Revising a minibinder against a bacterial luciferase-like protein

The target is a bacterial luciferase-like domain-containing protein, possibly a single domain of it, and the binder is a 77-residue miniprotein. Every structure and every effect on binding described here comes from computation, not from experiment.

Target sequence: MRAYLDAMDRAASSAPEPEAEPRRMLAALGPRMLELAAERSLGAHPYFVPVEHTAFARARLGPEPVLVVEQTAVLETDPAEARRIARLFAVDYLQTPNYARNLRRMGWSDQDIAGQGSDALIDAVVVWGDVDRIASRVREHLQAGADHVCVQVVSEDETDVCLKELAELAPALLDL

Starting binder: SVELTFKNPGESVRLSREGDAVVVDVILHVPDDDGRSLEEAERELEAVLAEFRPRIADLFSGADFRPVIRGRLVFIN

The binder's first strand pairs with a target strand, its Ser1, Glu3 and Thr5 making backbone hydrogen bonds along the stretch from target Asp147 to Val153. Binder Leu4 sits among target Val151, Leu169, Ala170, Leu173 and Leu174, while binder Phe6 lies against the target loop from Glu158 to Cys162. The binder's helix covers target Leu163 and its neighbors, and salt bridges reach target Asp9 and Asp175. Each round makes one or more replacements in the incumbent, the best binder so far, and is judged against it.

Round 1. R17A removes a second-strand arginine that forms a salt bridge with target Asp175. The replacement is predicted to be tolerated, with binding about the same, and the incumbent stays. Ala17 only grazes target Leu174, while binder Phe6 and Asn8 pick up contacts with target Thr159. The salt bridge appears dispensable.

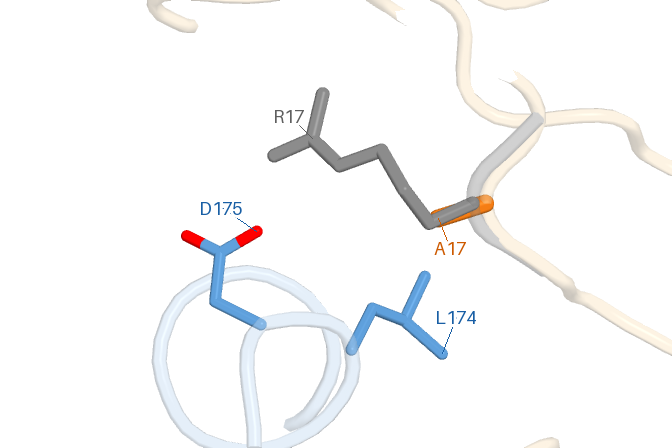
R17A beside target Leu174 and Asp175, with the old side chain in gray, the new one in orange and target residues in blue. Here and below, any dashes link polar atoms that lie close in one sampled model; the description keeps to bonds found in a majority of the models.

Round 2. S1L, L4F, L15A and F52M change the serine bonded to target His148, the leucine in the target's hydrophobic cluster, and residues resting on target Leu166 and Leu163. This variant is predicted to bind more weakly and is dropped. It docks differently: binder Leu1 loses its hold, Phe4 moves to target Met1 and Tyr99, and binder Ala15 pairs with the backbone of target Val151. Together, the changes seem to undermine the original strand pairing.

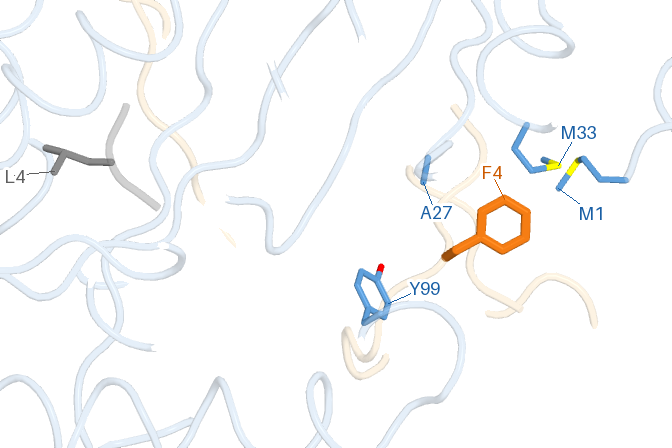
L4F with target Met1, Ala27, Met33 and Tyr99, the old binder overlaid on the new pose.

Round 3. S1A takes the hydroxyl off the serine that hydrogen-bonds to target His148. By the model, the binder is far less likely to bind, so the serine stays. Ala1 still pairs with target Asp147 and Val149, but neither it nor binder Glu3 hydrogen-bonds to target His148. The hydroxyl probably organizes a small polar network securing this end of the strand.

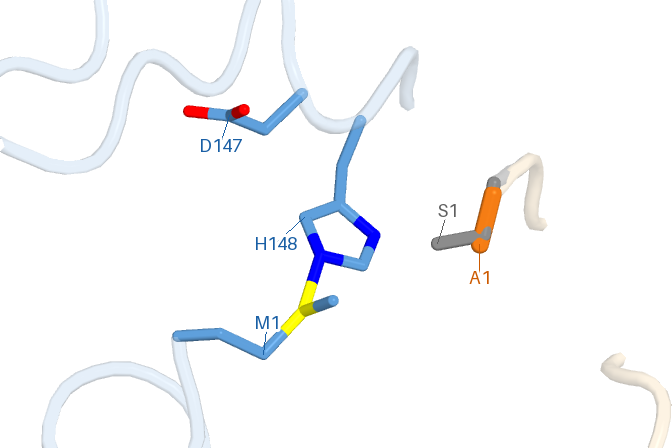
S1A near target Met1, Asp147 and His148.

Round 4. R72Y puts an aromatic ring in place of the fourth-strand arginine paired with target Asp9. The change is computed to be unfavorable and is not kept. Binder Tyr72 finds no lasting contact, presumably because a neutral ring cannot reproduce the attraction between opposite charges.

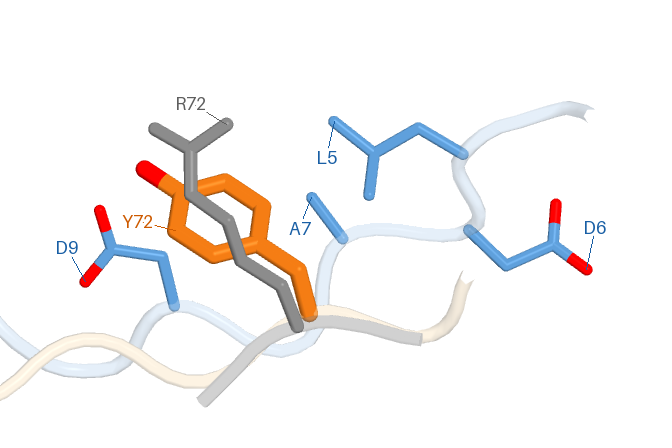
R72Y with target Leu5, Asp6, Ala7 and Asp9, the old binder overlaid on the new pose.

Round 5. R72L exchanges the same partner of target Asp9 for an aliphatic residue. It is predicted to bind more weakly, and the incumbent stands. Binder Leu72 has no stable contact, although Arg17 now leans on target Leu174. Both replacements at position 72 point to the lost charge as the likely cost.

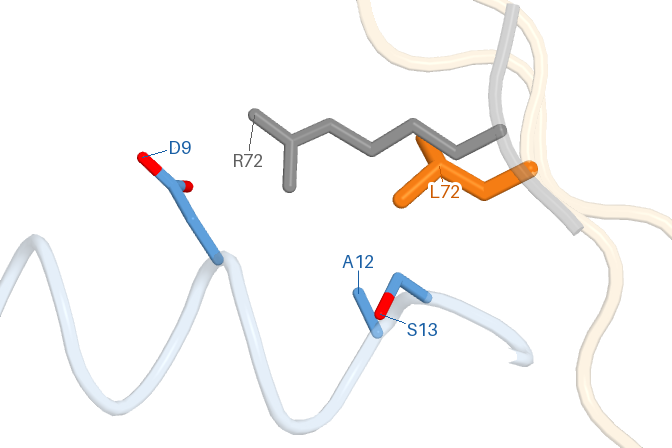
R72L near target Asp9, Ala12 and Ser13.

Round 6. L4F enlarges the leucine in the hydrophobic cluster, I56V and F60V shrink helix residues near target Leu163 and Ala167, and R72Q neutralizes the partner of target Asp9. The set is predicted to be severely damaging and is discarded. The model cannot place this binder reliably, so no contacts reveal which replacement is responsible.

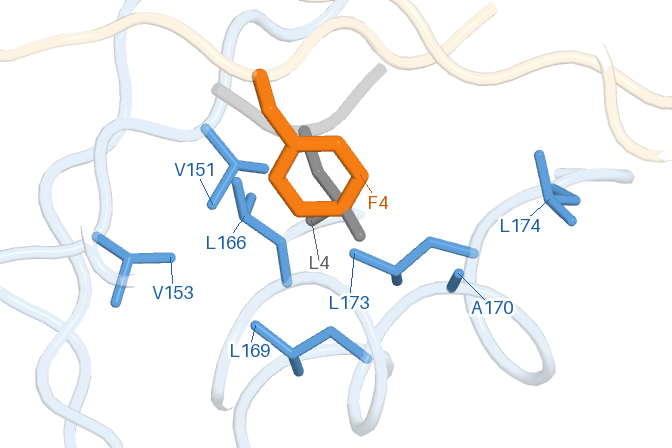
L4F among target Val151, Leu166, Leu169, Leu173 and Leu174.

Round 7. E3M, F6I, L15F and F75V alter residues that meet, respectively, the target's His148, its loop around Val161, its Leu166 and, faintly, its Ala12. The result is computed to be highly unfavorable, leaving the incumbent in place. No dependable docking emerges. Methionine cannot copy the glutamate's hydrogen bond, but that is only one possible cause.

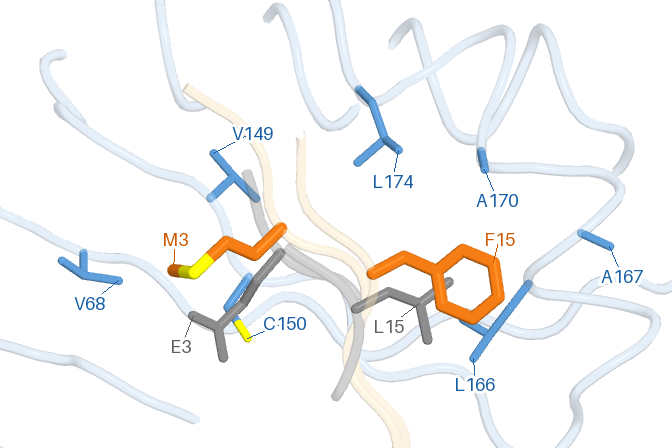
E3M and L15F with target Val149, Cys150, Leu166 and Ala170.

Round 8. F6L shrinks the residue on the target loop and R17K changes the partner of target Asp175, while R14K and I56S alter residues that brush target Asp9 and Leu163. Predicted to bind far more weakly, the variant is set aside. The binder shifts: its Lys14 forms a salt bridge with target Glu70, its Leu6 retains only target Val161, and its Ser56 loses contact. The new ion pair apparently cannot offset the disturbance.

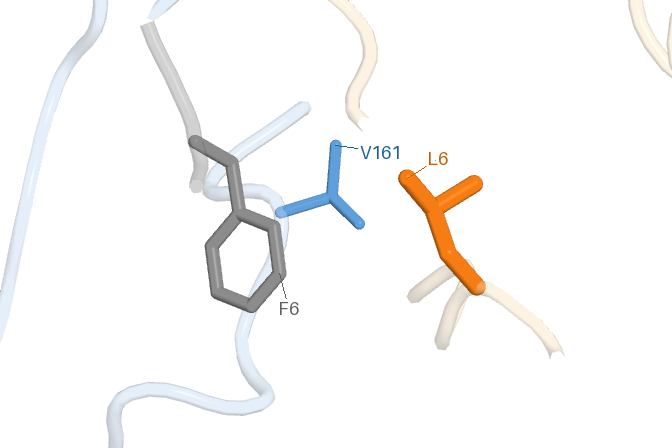
F6L beside target Val161, the old binder overlaid on the new pose.

Round 9. T5A, F6L, R72S and L73A trim residues that touch the target's strand at Val151, its loop, its Asp9 and, lightly, its Ala12. The model finds this combination much less likely to bind, and it is rejected. Its placement is too uncertain to interpret, though removing so much side chain at once may leave too little to hold it.

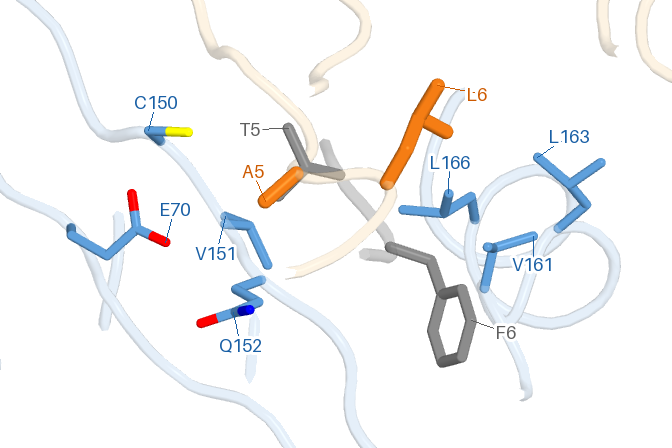
T5A and F6L with target Glu70, Val151, Gln152 and Val161.

Round 10. E3D and N8S shorten residues bonded to target His148 and Glu158, while F52P and L59A replace helix residues covering target Leu163. The replacements are predicted to be damaging and go no further. Binder Asp3 preserves the glutamate's contacts, but Ser8 and Pro52 disengage, and Ala59 no longer reaches target Lys164. Thinner packing and a proline within the helix are plausible causes.

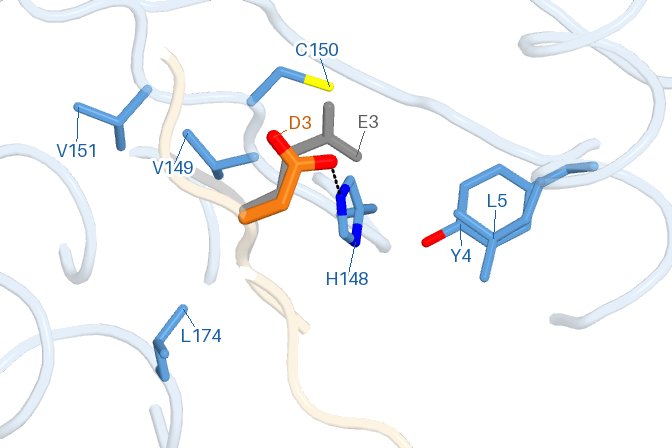
E3D near target His148, Val149, Cys150 and Val151.

Round 11. L4M changes the leucine in the cluster, K7L a lysine skimming target Glu70 and Gln152, R17M the partner of target Asp175, and L59I a leucine on target Leu163 and Lys164. The variant is predicted to bind much more weakly and is dropped. Every new side chain rests against the target, although the salt bridge disappears, as does the bond from binder Thr5's hydroxyl to target Val151. These modest differences do not explain so large a loss.

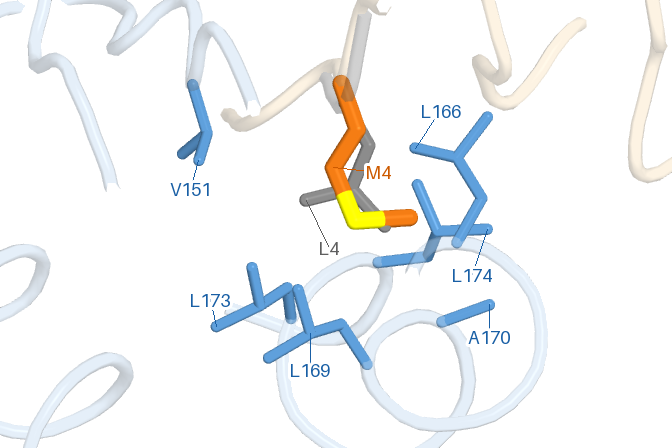
L4M among target Val151, Leu169, Ala170, Leu173 and Leu174.

Round 12. F6R puts a positive charge where phenylalanine lies against target Glu158, Asp160, Val161 and Cys162. This design is predicted to bind more tightly and becomes the incumbent. Arg6 still lies along target Val161 and Cys162, and hydrogen-bonds to the backbone of target Asp157 and Asp160. Nearby, binder Thr5 and Lys7 bond to target Gln152, and the lysine forms a salt bridge with target Glu70. Arginine probably suits this acidic loop because its stem packs while its tip donates hydrogen bonds.

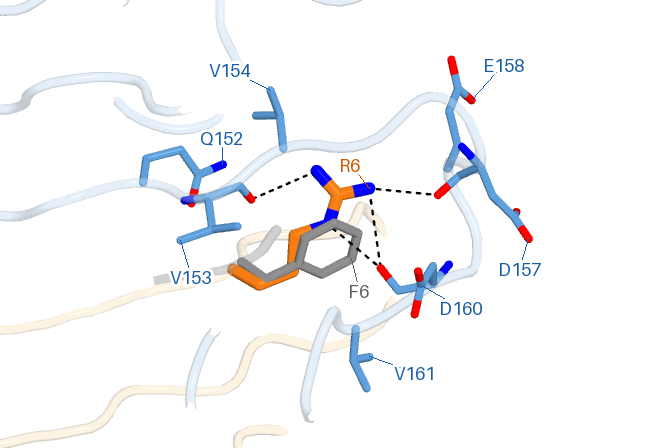
F6R with target Gln152, Asp157, Glu158, Asp160 and Val161.

Round 13. L15W, R17M and I56Q replace residues touching target Leu166, Asp175 and Leu163, and F75L changes one with no regular contact. The set is computed to be strongly unfavorable and is not adopted. Binder Trp15 spreads along the target helix, but Gln56 and Arg55 no longer touch target Leu163. Uncovering that leucine may outweigh whatever the larger ring adds.

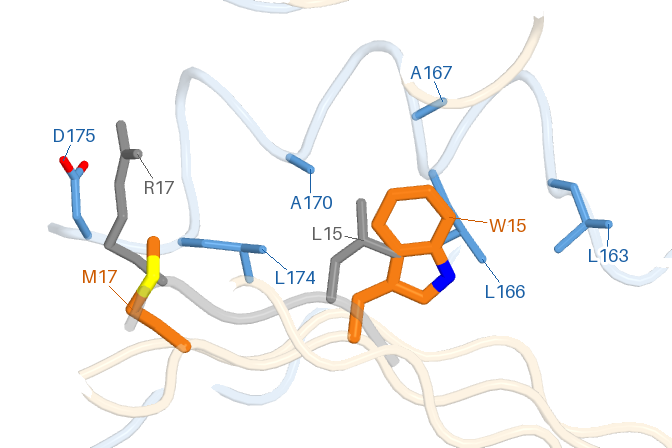
L15W and R17M with target Leu166, Ala167, Ala170, Leu174 and Asp175.

Round 14. F65W enlarges a binder loop residue resting on target Pro171. Its computed effect is about neutral, so the incumbent remains. Trp65 also reaches target Ala170, Leu174 and Asp175, but the binder shifts, its Leu4 leaving target Leu173 and its Val22 leaving target Leu174. Gains and losses seem to cancel.

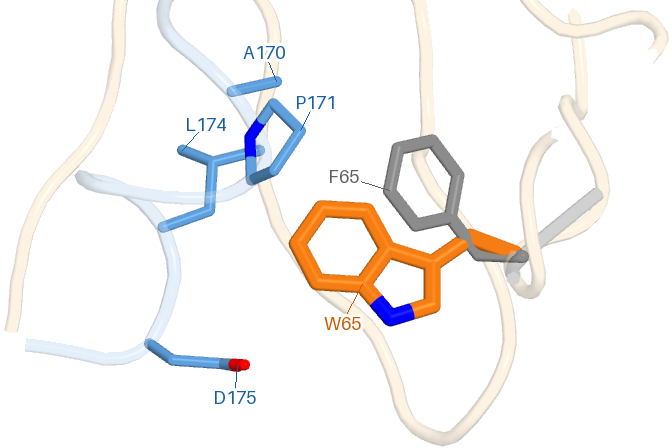
F65W with target Ala170, Pro171, Leu174 and Asp175, the old binder overlaid on the new pose.

Round 15. K7S removes the lysine that now pairs with target Glu70 and lies on target Gln152. It is predicted to be tolerated without gain, and is not carried forward. Binder Ser7 hydrogen-bonds to that glutamine, while Thr5 loses its side-chain hydrogen bonds. The lysine's salt bridge is probably worth little, or is compensated by the serine's bond.

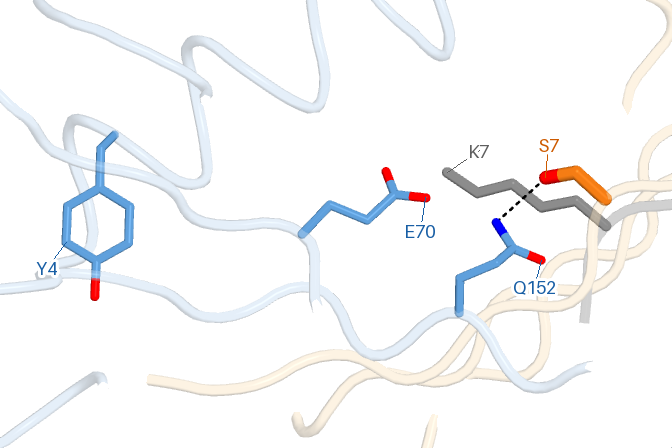
K7S near target Tyr4, Glu70 and Gln152.

Round 16. T5Y replaces the threonine bonded to target Val151 and Gln152, and N8V the asparagine now bonded to target Asp160. With them come D32R, which alters a residue with no lasting contact, and F65W, over target Pro171. The combination is predicted to be advantageous and becomes the incumbent. Binder Tyr5 maintains the strand pairing, lies across target Cys150 and Gln152, and hydrogen-bonds to target Glu70. Binder Val8 nestles against the target loop, Trp65 covers more of the target helix, and Arg6 gains target Phe89 and Val154; binder Arg32 remains unengaged. Broader packing is the likely benefit, but no single replacement can take the credit.

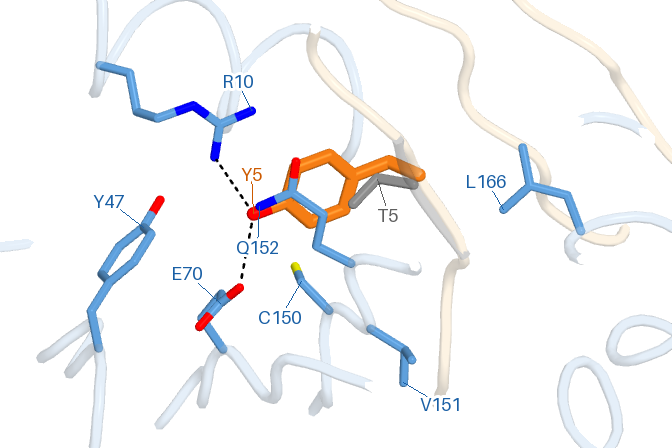
T5Y with target Tyr47, Glu70, Cys150, Val151 and Gln152.

Round 17. V74R lengthens a fourth-strand residue that has no persistent target contact in the incumbent. The variant is predicted to bind about as tightly, so valine stays. Arg74 touches target Ala12 and hydrogen-bonds to its backbone, a contact perhaps too peripheral to matter.

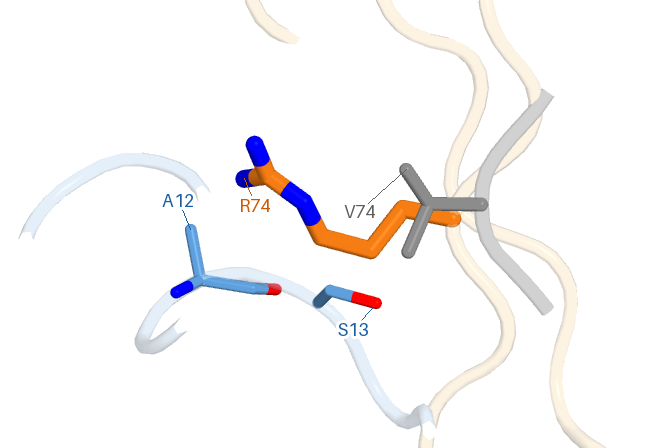
V74R beside target Ala12 and Ser13.

The best design is that of round 16, carrying T5Y, F6R, N8V, D32R and F65W. It is predicted to bind far more tightly than the starting binder, and its interface is modelled with confidence.

Final binder: SVELYRKVPGESVRLSREGDAVVVDVILHVPRDDGRSLEEAERELEAVLAEFRPRIADLFSGADWRPVIRGRLVFIN

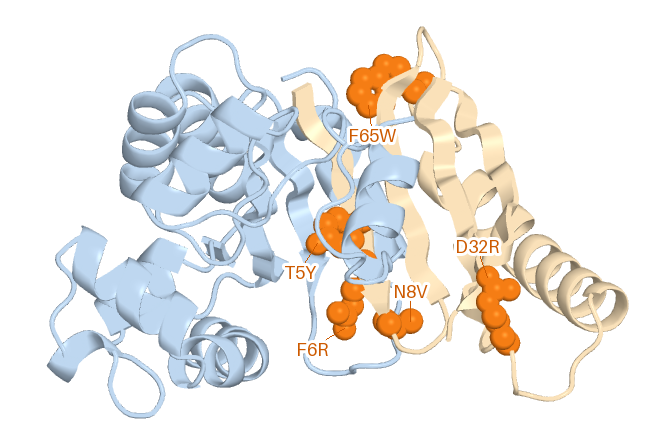
The final complex, with the target in pale blue, the binder in pale orange and side chains that differ from the start as orange spheres.

The predictions favor a binder whose first strand pairs with the target from Asp147 to Val153. Along that binder strand, they favor serine at position 1 and a hydrogen-bonding partner at 3 for target His148, leucine at 4 for the hydrophobic cluster, and arginine at 6 for the acidic loop. Positions 1 and 6 have the clearest evidence, since each is changed alone. Tyrosine at 5, valine at 8 and tryptophan at 65 are supported only as part of a group.

Beyond the strand, the favored designs keep hydrophobic side chains at binder positions 52, 56, 59 and 60, over target Leu163 and Ala167. Arginine at 72 is preferred in the starting binder, although its salt bridge is not among the final contacts, whereas the charges at 7 and 17 can each go at little predicted cost. The predictions argue against removing the hydroxyl at position 1, against combinations that strip packing from the binder's helix, and against sets of replacements that dislodge its first strand.